The starting design is a nanobody that sits against a strand and a neighbouring helix of its target, mostly through its CDR3 loop. The target is an addiction module antitoxin from an unclassified member of the Acidobacteriota, or possibly one domain of that protein.

Target sequence: MLLYEVRIAASADKELAGLPRMLRERIIEKFDEISKDPRGTDSKKLDDAIYRVRVGDYRIVYHVNDAKRIVLVTRIRHRREVYRRS

Starting nanobody: QVQLVETGGGLVQAGGSLRLSCAASGSLSSIKVMGWFRQAPGKEREFVATIDVEYGSPYYADSVKGRFTISRDNGKNMVYLQMHSLKPEDTAIYYCAAGRSLVVRLVGTFDYWGQGTQVTVSS

A model of the two together, with the target as the first chain:
Amino acid sequence: MLLYEVRIAASADKELAGLPRMLRERIIEKFDEISKDPRGTDSKKLDDAIYRVRVGDYRIVYHVNDAKRIVLVTRIRHRREVYRRS
Amino acid sequence: QVQLVETGGGLVQAGGSLRLSCAASGSLSSIKVMGWFRQAPGKEREFVATIDVEYGSPYYADSVKGRFTISRDNGKNMVYLQMHSLKPEDTAIYYCAAGRSLVVRLVGTFDYWGQGTQVTVSS
């Protein structure tokens, strides 16, 4: 089986660390799924090599490098973050 | 439920070598990744090297590539970190860690930790 290495950008790591433990554990389980298949049925392509999945009310955005077999998670954002600014 | 015990730390001159060992015991069937993190005084715990339990694929921090080698003895549930060309910047407490996730370098995905072993590299 060819796995992708899931890496977390510093900003996403901070977002993850600030979440309740139960939600953080669910998100980490999603990272394992992404490691096995970064283009699974629950993924949405946002741009060239950029994808999103959802865990509860959170969206996880990641970049896929097939040549290096690396996935970089860049954002973990609550879907209501936009409304917070209005 | 998982116990990790480190040995092999100590004082060594710059340019020297050390070999760290980690003995794992307990309920190991759920462990997917094992390896080493380190923490220098006043700094955050950082990734050093880990190894995938099923496939044996090693992963290294850029700062240690070419100098450190991680290996695993499946029959004895042992993980080793062979360190060569040690630098004063390698001085830290080295922790053995084991995780139930396939994520290989994020501290927060490792569920079990040893007590740590001190490595001190003098100039």

Every structure and binding outcome here is a prediction, with no measured affinity behind it. Residues are numbered sequentially along each chain, without an antibody numbering scheme.

On the helix, the target's Asp32 forms a salt bridge with Lys32 of CDR1 and hydrogen bonds with the nanobody's Ser101 and the backbone of its Leu102. Leu102 also lies against target Leu3 and Lys36, while nanobody Val103 meets Val6 and Phe31, and Thr109 meets Ile28. Along the strand, the nanobody's Tyr59, Val104 and Arg105 gather around target Glu5, and its Leu106 rests on Ile8. Each mutant is compared with the parent, meaning the best design so far.

S101R + V104I comes out behind in the prediction. In the parent, Ser101 hydrogen bonds to target Asp32 and Val104 rests against Glu5. The mutant has no reliable pose from which to read new contacts. Arginine complements aspartate in charge, but both changes add bulk, so crowding is one possible explanation.

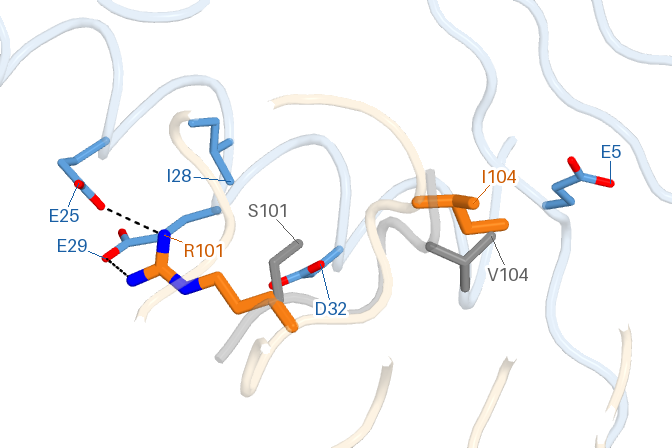
S101R + V104I near target Glu5, Ile28 and Asp32, with old side chains in gray, new ones in orange and target residues in blue. Here and below, any dashes link polar atoms that lie close in one sampled model; the text goes by what most predictions agree on, which may be fewer bonds.

With S101H + V103Y, computed binding goes down. Rings replace both the serine that bonds to target Asp32 and the valine that fits against Val6 and Phe31. The model cannot place this mutant with confidence. Either ring might be too large, but the pair does not tell us which.

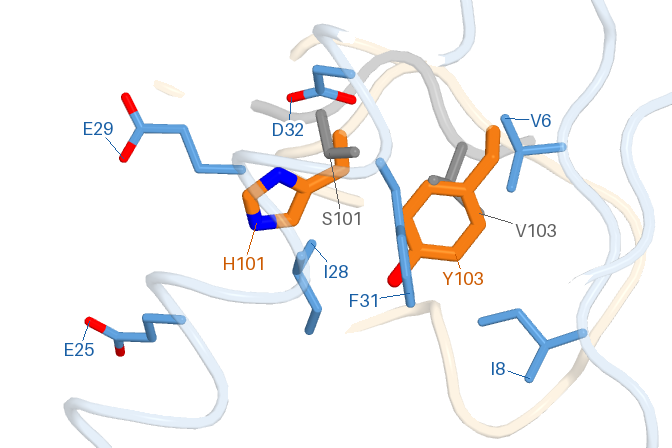
S101H + V103Y beside target Val6, Phe31 and Asp32.

Y55L + R105K falls behind the parent in the prediction. Tyr55, in CDR2, only grazes target Met1 and Leu3, whereas Arg105 forms a salt bridge with Glu5 and lies along Arg7 despite their like charges. Lysine keeps the charge but lacks arginine's flat guanidinium group. The new pose is uncertain, and neither change can be singled out.

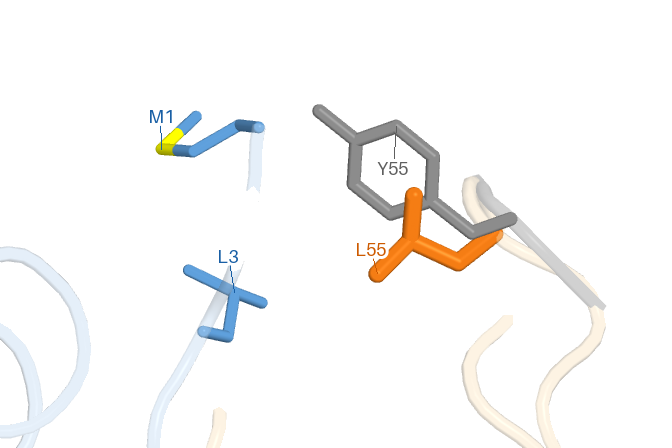
Y55L, overlaid on the parent's pose, near target Met1 and Leu3.

Computed binding drops for Y59T + V103A. Both changes shrink a contacting side chain: Tyr59 of CDR2 against target Glu5, and Val103 against Val6 and Phe31. Lost packing is a reasonable guess, though there is no dependable pose to confirm it.

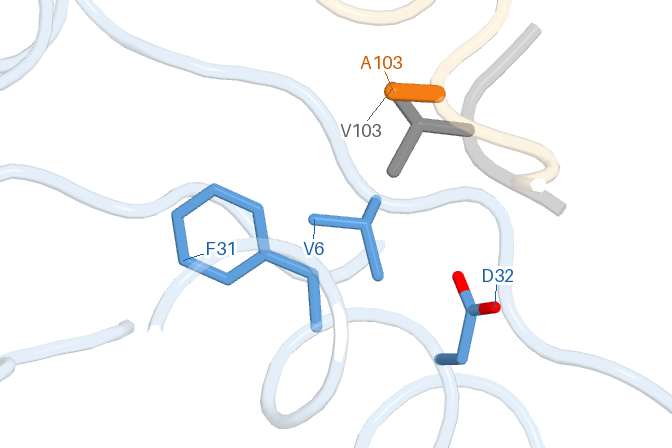
V103A, overlaid on the parent's pose, with target Val6, Phe31 and Asp32.

Y59L comes out behind in the prediction. This single change removes the ring that rests on target Glu5, and the mutant finds no clear placement. Leucine is also hydrophobic, so the result suggests that tyrosine's flat shape or its hydroxyl matters here.

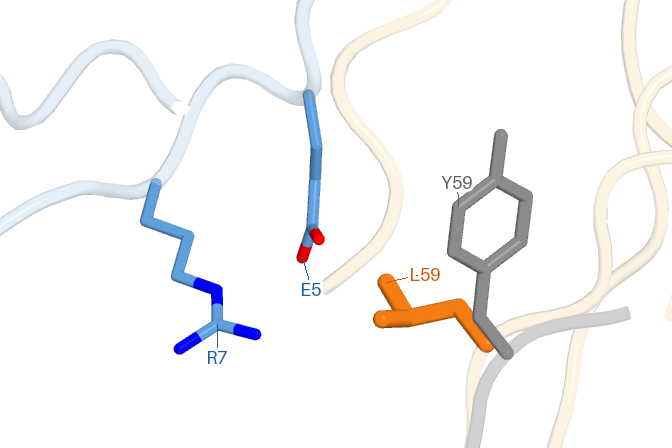
Y59L next to target Glu5 and Arg7.

For Y55I + Y59Q, computed binding goes down. CDR2 gives up both the tyrosine brushing target Met1 and Leu3 and the one on Glu5, and the pose is again unresolved. A polar residue at 59 offers no rescue, at least alongside Ile55.

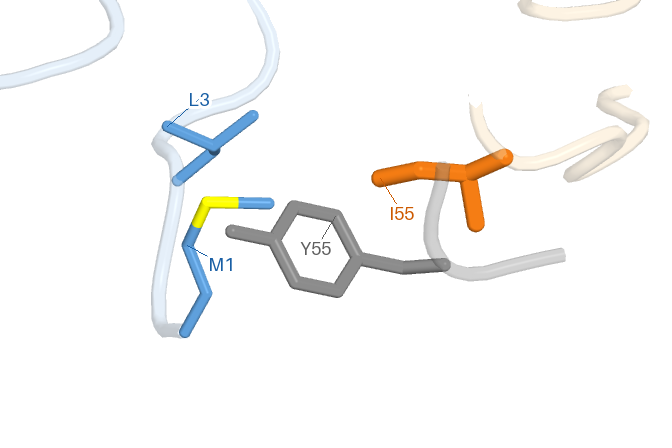
Y55I near target Met1 and Leu3.

R105Q trails the parent in the prediction. Glutamine removes the like charge beside target Arg7, but it cannot form arginine's salt bridge with Glu5. No trustworthy pose emerges. We can infer that what arginine provides outweighs the repulsion it brings.

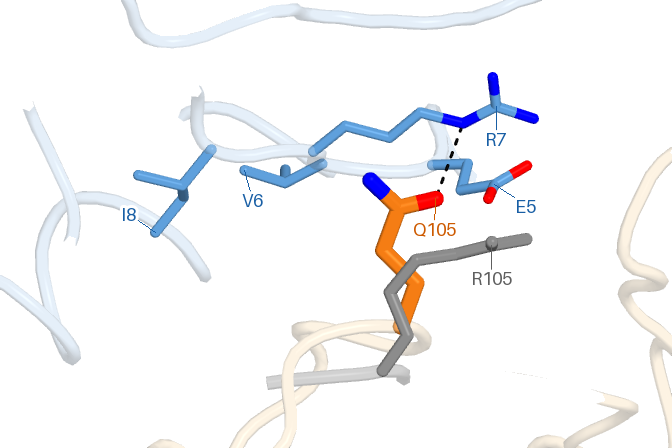
R105Q along target Glu5, Val6, Arg7 and Ile8.

L102E lowers computed binding. Leu102 lies among target Leu3, Asp32 and Lys36, with its backbone bonded to Asp32. Glutamate could in principle pair with Lys36, but it also brings negative charge toward Asp32 and sacrifices hydrophobic surface. These costs probably dominate, although the mutant's placement is too uncertain to show them.

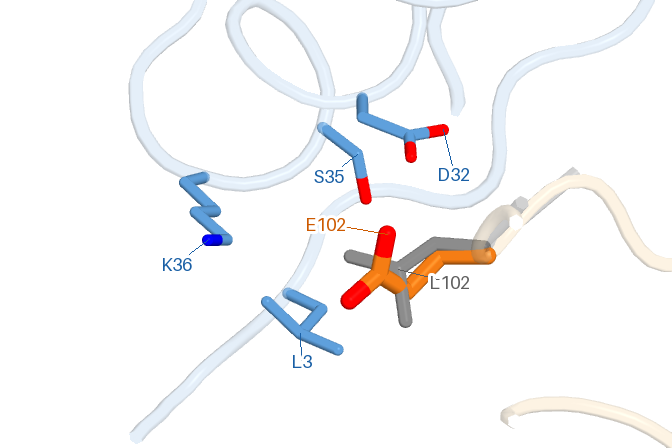
L102E, overlaid on the parent's pose, among target Leu3, Asp32, Ser35 and Lys36.

G108L comes out far ahead in the prediction. Gly108, in CDR3, has no side chain and makes only glancing contact with target Ile28. Leucine reaches Leu16, Ala17 and Arg24, extending the interface onto another helix. The likely reason for the gain is that it covers a largely hydrophobic patch left unused by glycine. This mutant becomes the parent.

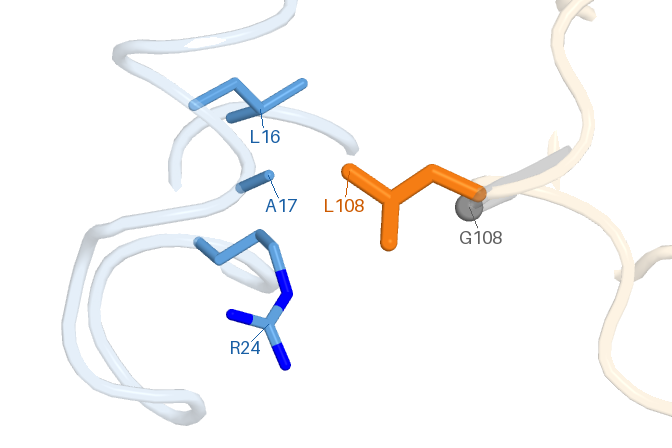
G108L with target Leu16, Ala17 and Arg24.

With S101K + R105I, computed binding goes down sharply. The changes remove the serine that bonds to target Asp32 and the arginine that pairs with Glu5, and the mutant has no convincing pose. Losing two polar anchors could explain this, though their shares cannot be separated.

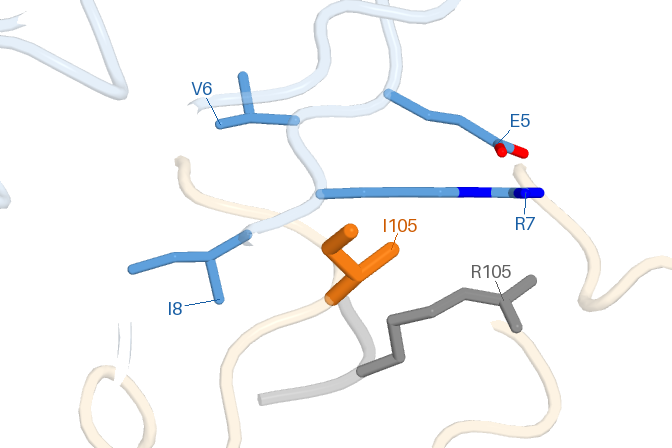
R105I beside target Glu5, Val6, Arg7 and Ile8.

P58T + L106S moves far ahead in the prediction. Position 58, in CDR2, has no consistent target contact with either residue. In this parent Leu106 only skims target Ile8, Asp13 and Leu16, whereas Ser106 hydrogen bonds to Asp13. Trading a poorly packed leucine for a small hydrogen bond donor is chemically sensible, but replacing proline may also alter CDR2, so the credit belongs to the pair. Both changes are carried forward.

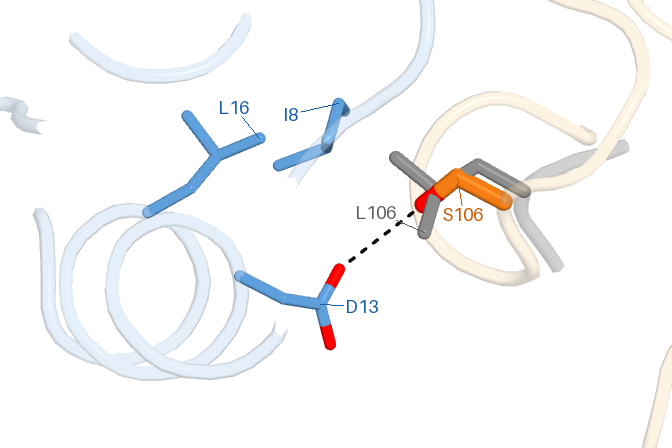
L106S near target Ile8, Asp13 and Leu16.

V104I comes out far behind in the prediction. Isoleucine rests on target Glu5 just as valine does, so the contacts do not explain the loss. One extra carbon may be more than this stretch of CDR3 comfortably accommodates.

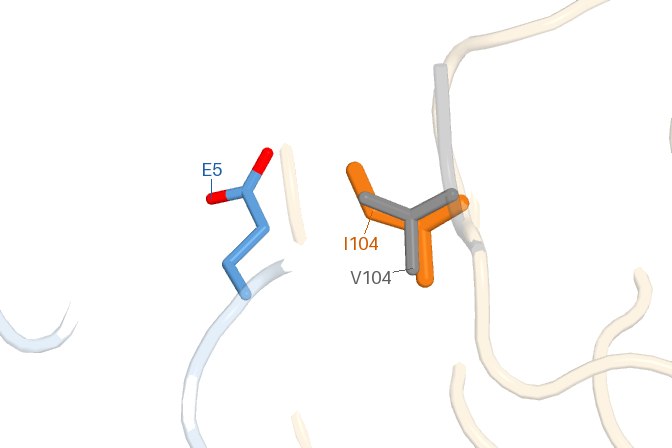
V104I against target Glu5.

Computed binding falls steeply with V104F. The ring keeps valine's contact with target Glu5, but the nanobody's Leu102 loses its contact with Lys36. Together with the isoleucine result, this suggests that extra bulk at 104 is poorly tolerated and can disturb the neighbouring loop.

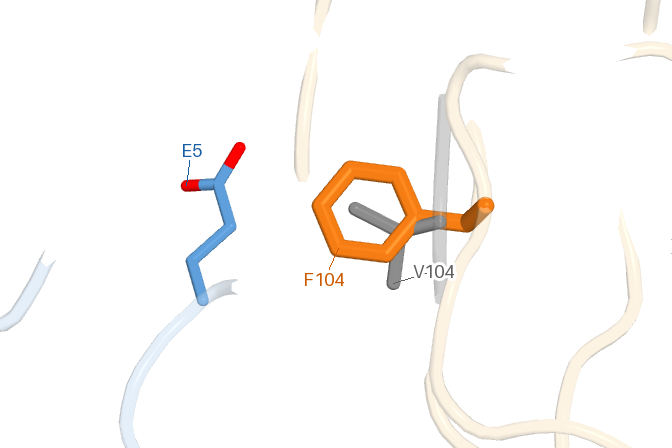
V104F against target Glu5.

For V104P + D111N, computed binding goes up. Proline retains the contact with target Glu5, and position 111 makes no lasting target contact before or after. Proline is compact and may hold CDR3 in a useful shape, while asparagine removes a negative charge from the loop. Either could contribute, and the contacts do not distinguish them. The double mutant is the new parent.

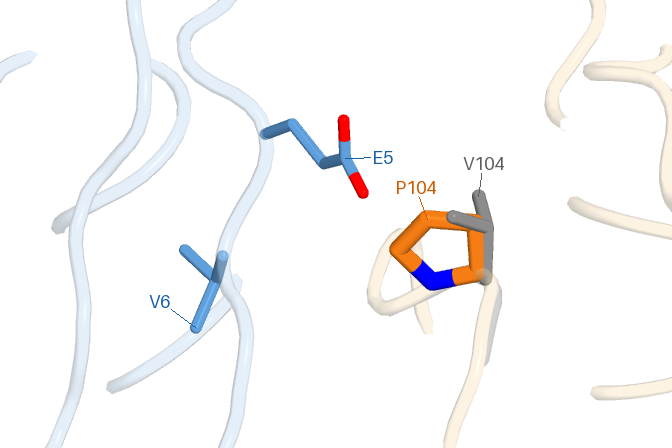
V104P beside target Glu5 and Val6.

S57I + L108G lands far behind in the prediction. Ser57 of CDR2 has no regular contact with the target, but Leu108 covers Leu16 and Ala17, and without it the mutant cannot be placed reliably. Given the earlier gain from G108L alone, the return to glycine is the likelier cause, though Ile57 may add to it.

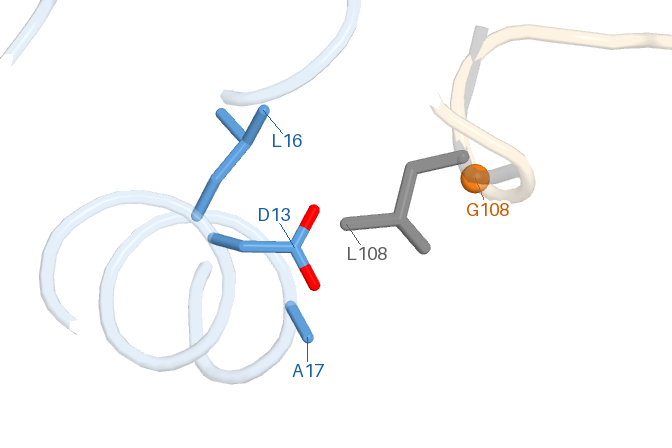
L108G, overlaid on the parent's pose, near target Asp13, Leu16 and Ala17.

Y59I brings computed binding down. Isoleucine still touches target Glu5. Elsewhere, the nanobody's Lys32 comes close to the like-charged target Lys36, and Ser106 regains a hydrogen bond to Asp13 that is not evident in the current parent. The repulsion may contribute, but the wider pattern is that no replacement tried for Tyr59 matches it.

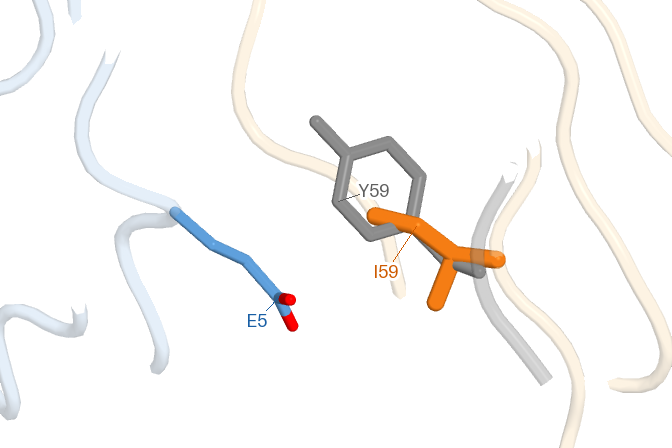
Y59I against target Glu5.

L108V comes out far behind in the prediction. Valine keeps leucine's contacts with target Leu16 and Ala17 and adds Asp13. Nanobody Arg100 gains a salt bridge with Glu25, and Val103 and Ser106 now meet Ile8, while Leu102 loses Lys36. The shorter side chain may make the loop settle differently and fit less well. Added contacts alone do not guarantee better predicted binding.

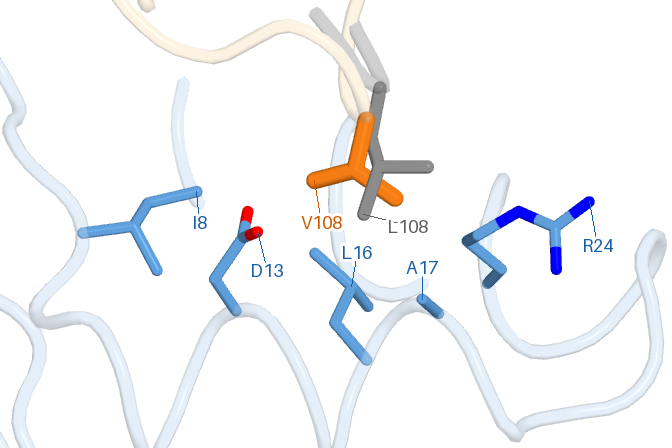
L108V among target Ile8, Asp13, Leu16, Ala17 and Arg24.

The best design overall carries P58T + V104P + L106S + G108L + D111N. It comes out far ahead of the start in the prediction, and its interface is modelled with confidence.

Final nanobody: QVQLVETGGGLVQAGGSLRLSCAASGSLSSIKVMGWFRQAPGKEREFVATIDVEYGSTYYADSVKGRFTISRDNGKNMVYLQMHSLKPEDTAIYYCAAGRSLVPRSVLTFNYWGQGTQVTVSS

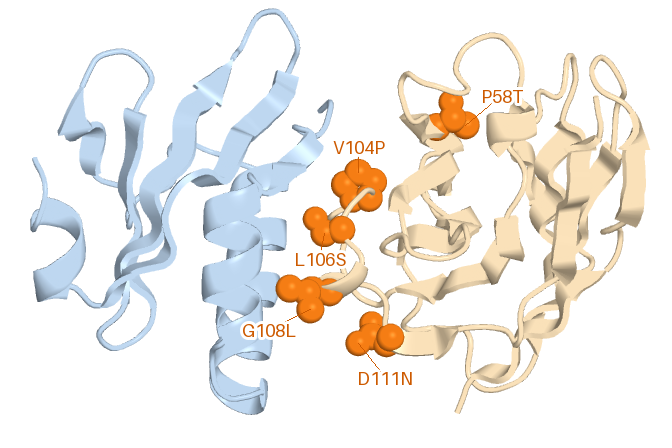
The whole final complex, with the target in pale blue, the nanobody in pale orange and side chains that differ from the start as orange spheres.

Against this target, the predictions favor polar anchors with closely fitted hydrophobic side chains around them. Target Asp32 is met by the nanobody's Lys32, Ser101 and Leu102 backbone, and target Glu5 by Arg105, Tyr59 and a compact residue at 104. Leu102 and Tyr55 cover target Leu3, Val103 covers Val6 and Phe31, and Thr109 covers Ile28. The clearest single gain is leucine at 108, reaching the target's Leu16 and Ala17. Ser106 with Thr58, and Pro104 with Asn111, are favored as pairs, although the Ser106 hydrogen bond to Asp13 is not a steady feature of the final model.

The predictions argue against glycine or valine at 108, isoleucine or phenylalanine at 104, glutamate at 102, and the replacements tried for Tyr59 and Arg105. Larger residues at 101 and either a larger or a smaller one at 103 also fare poorly, but only in double mutants, so that caution is less certain.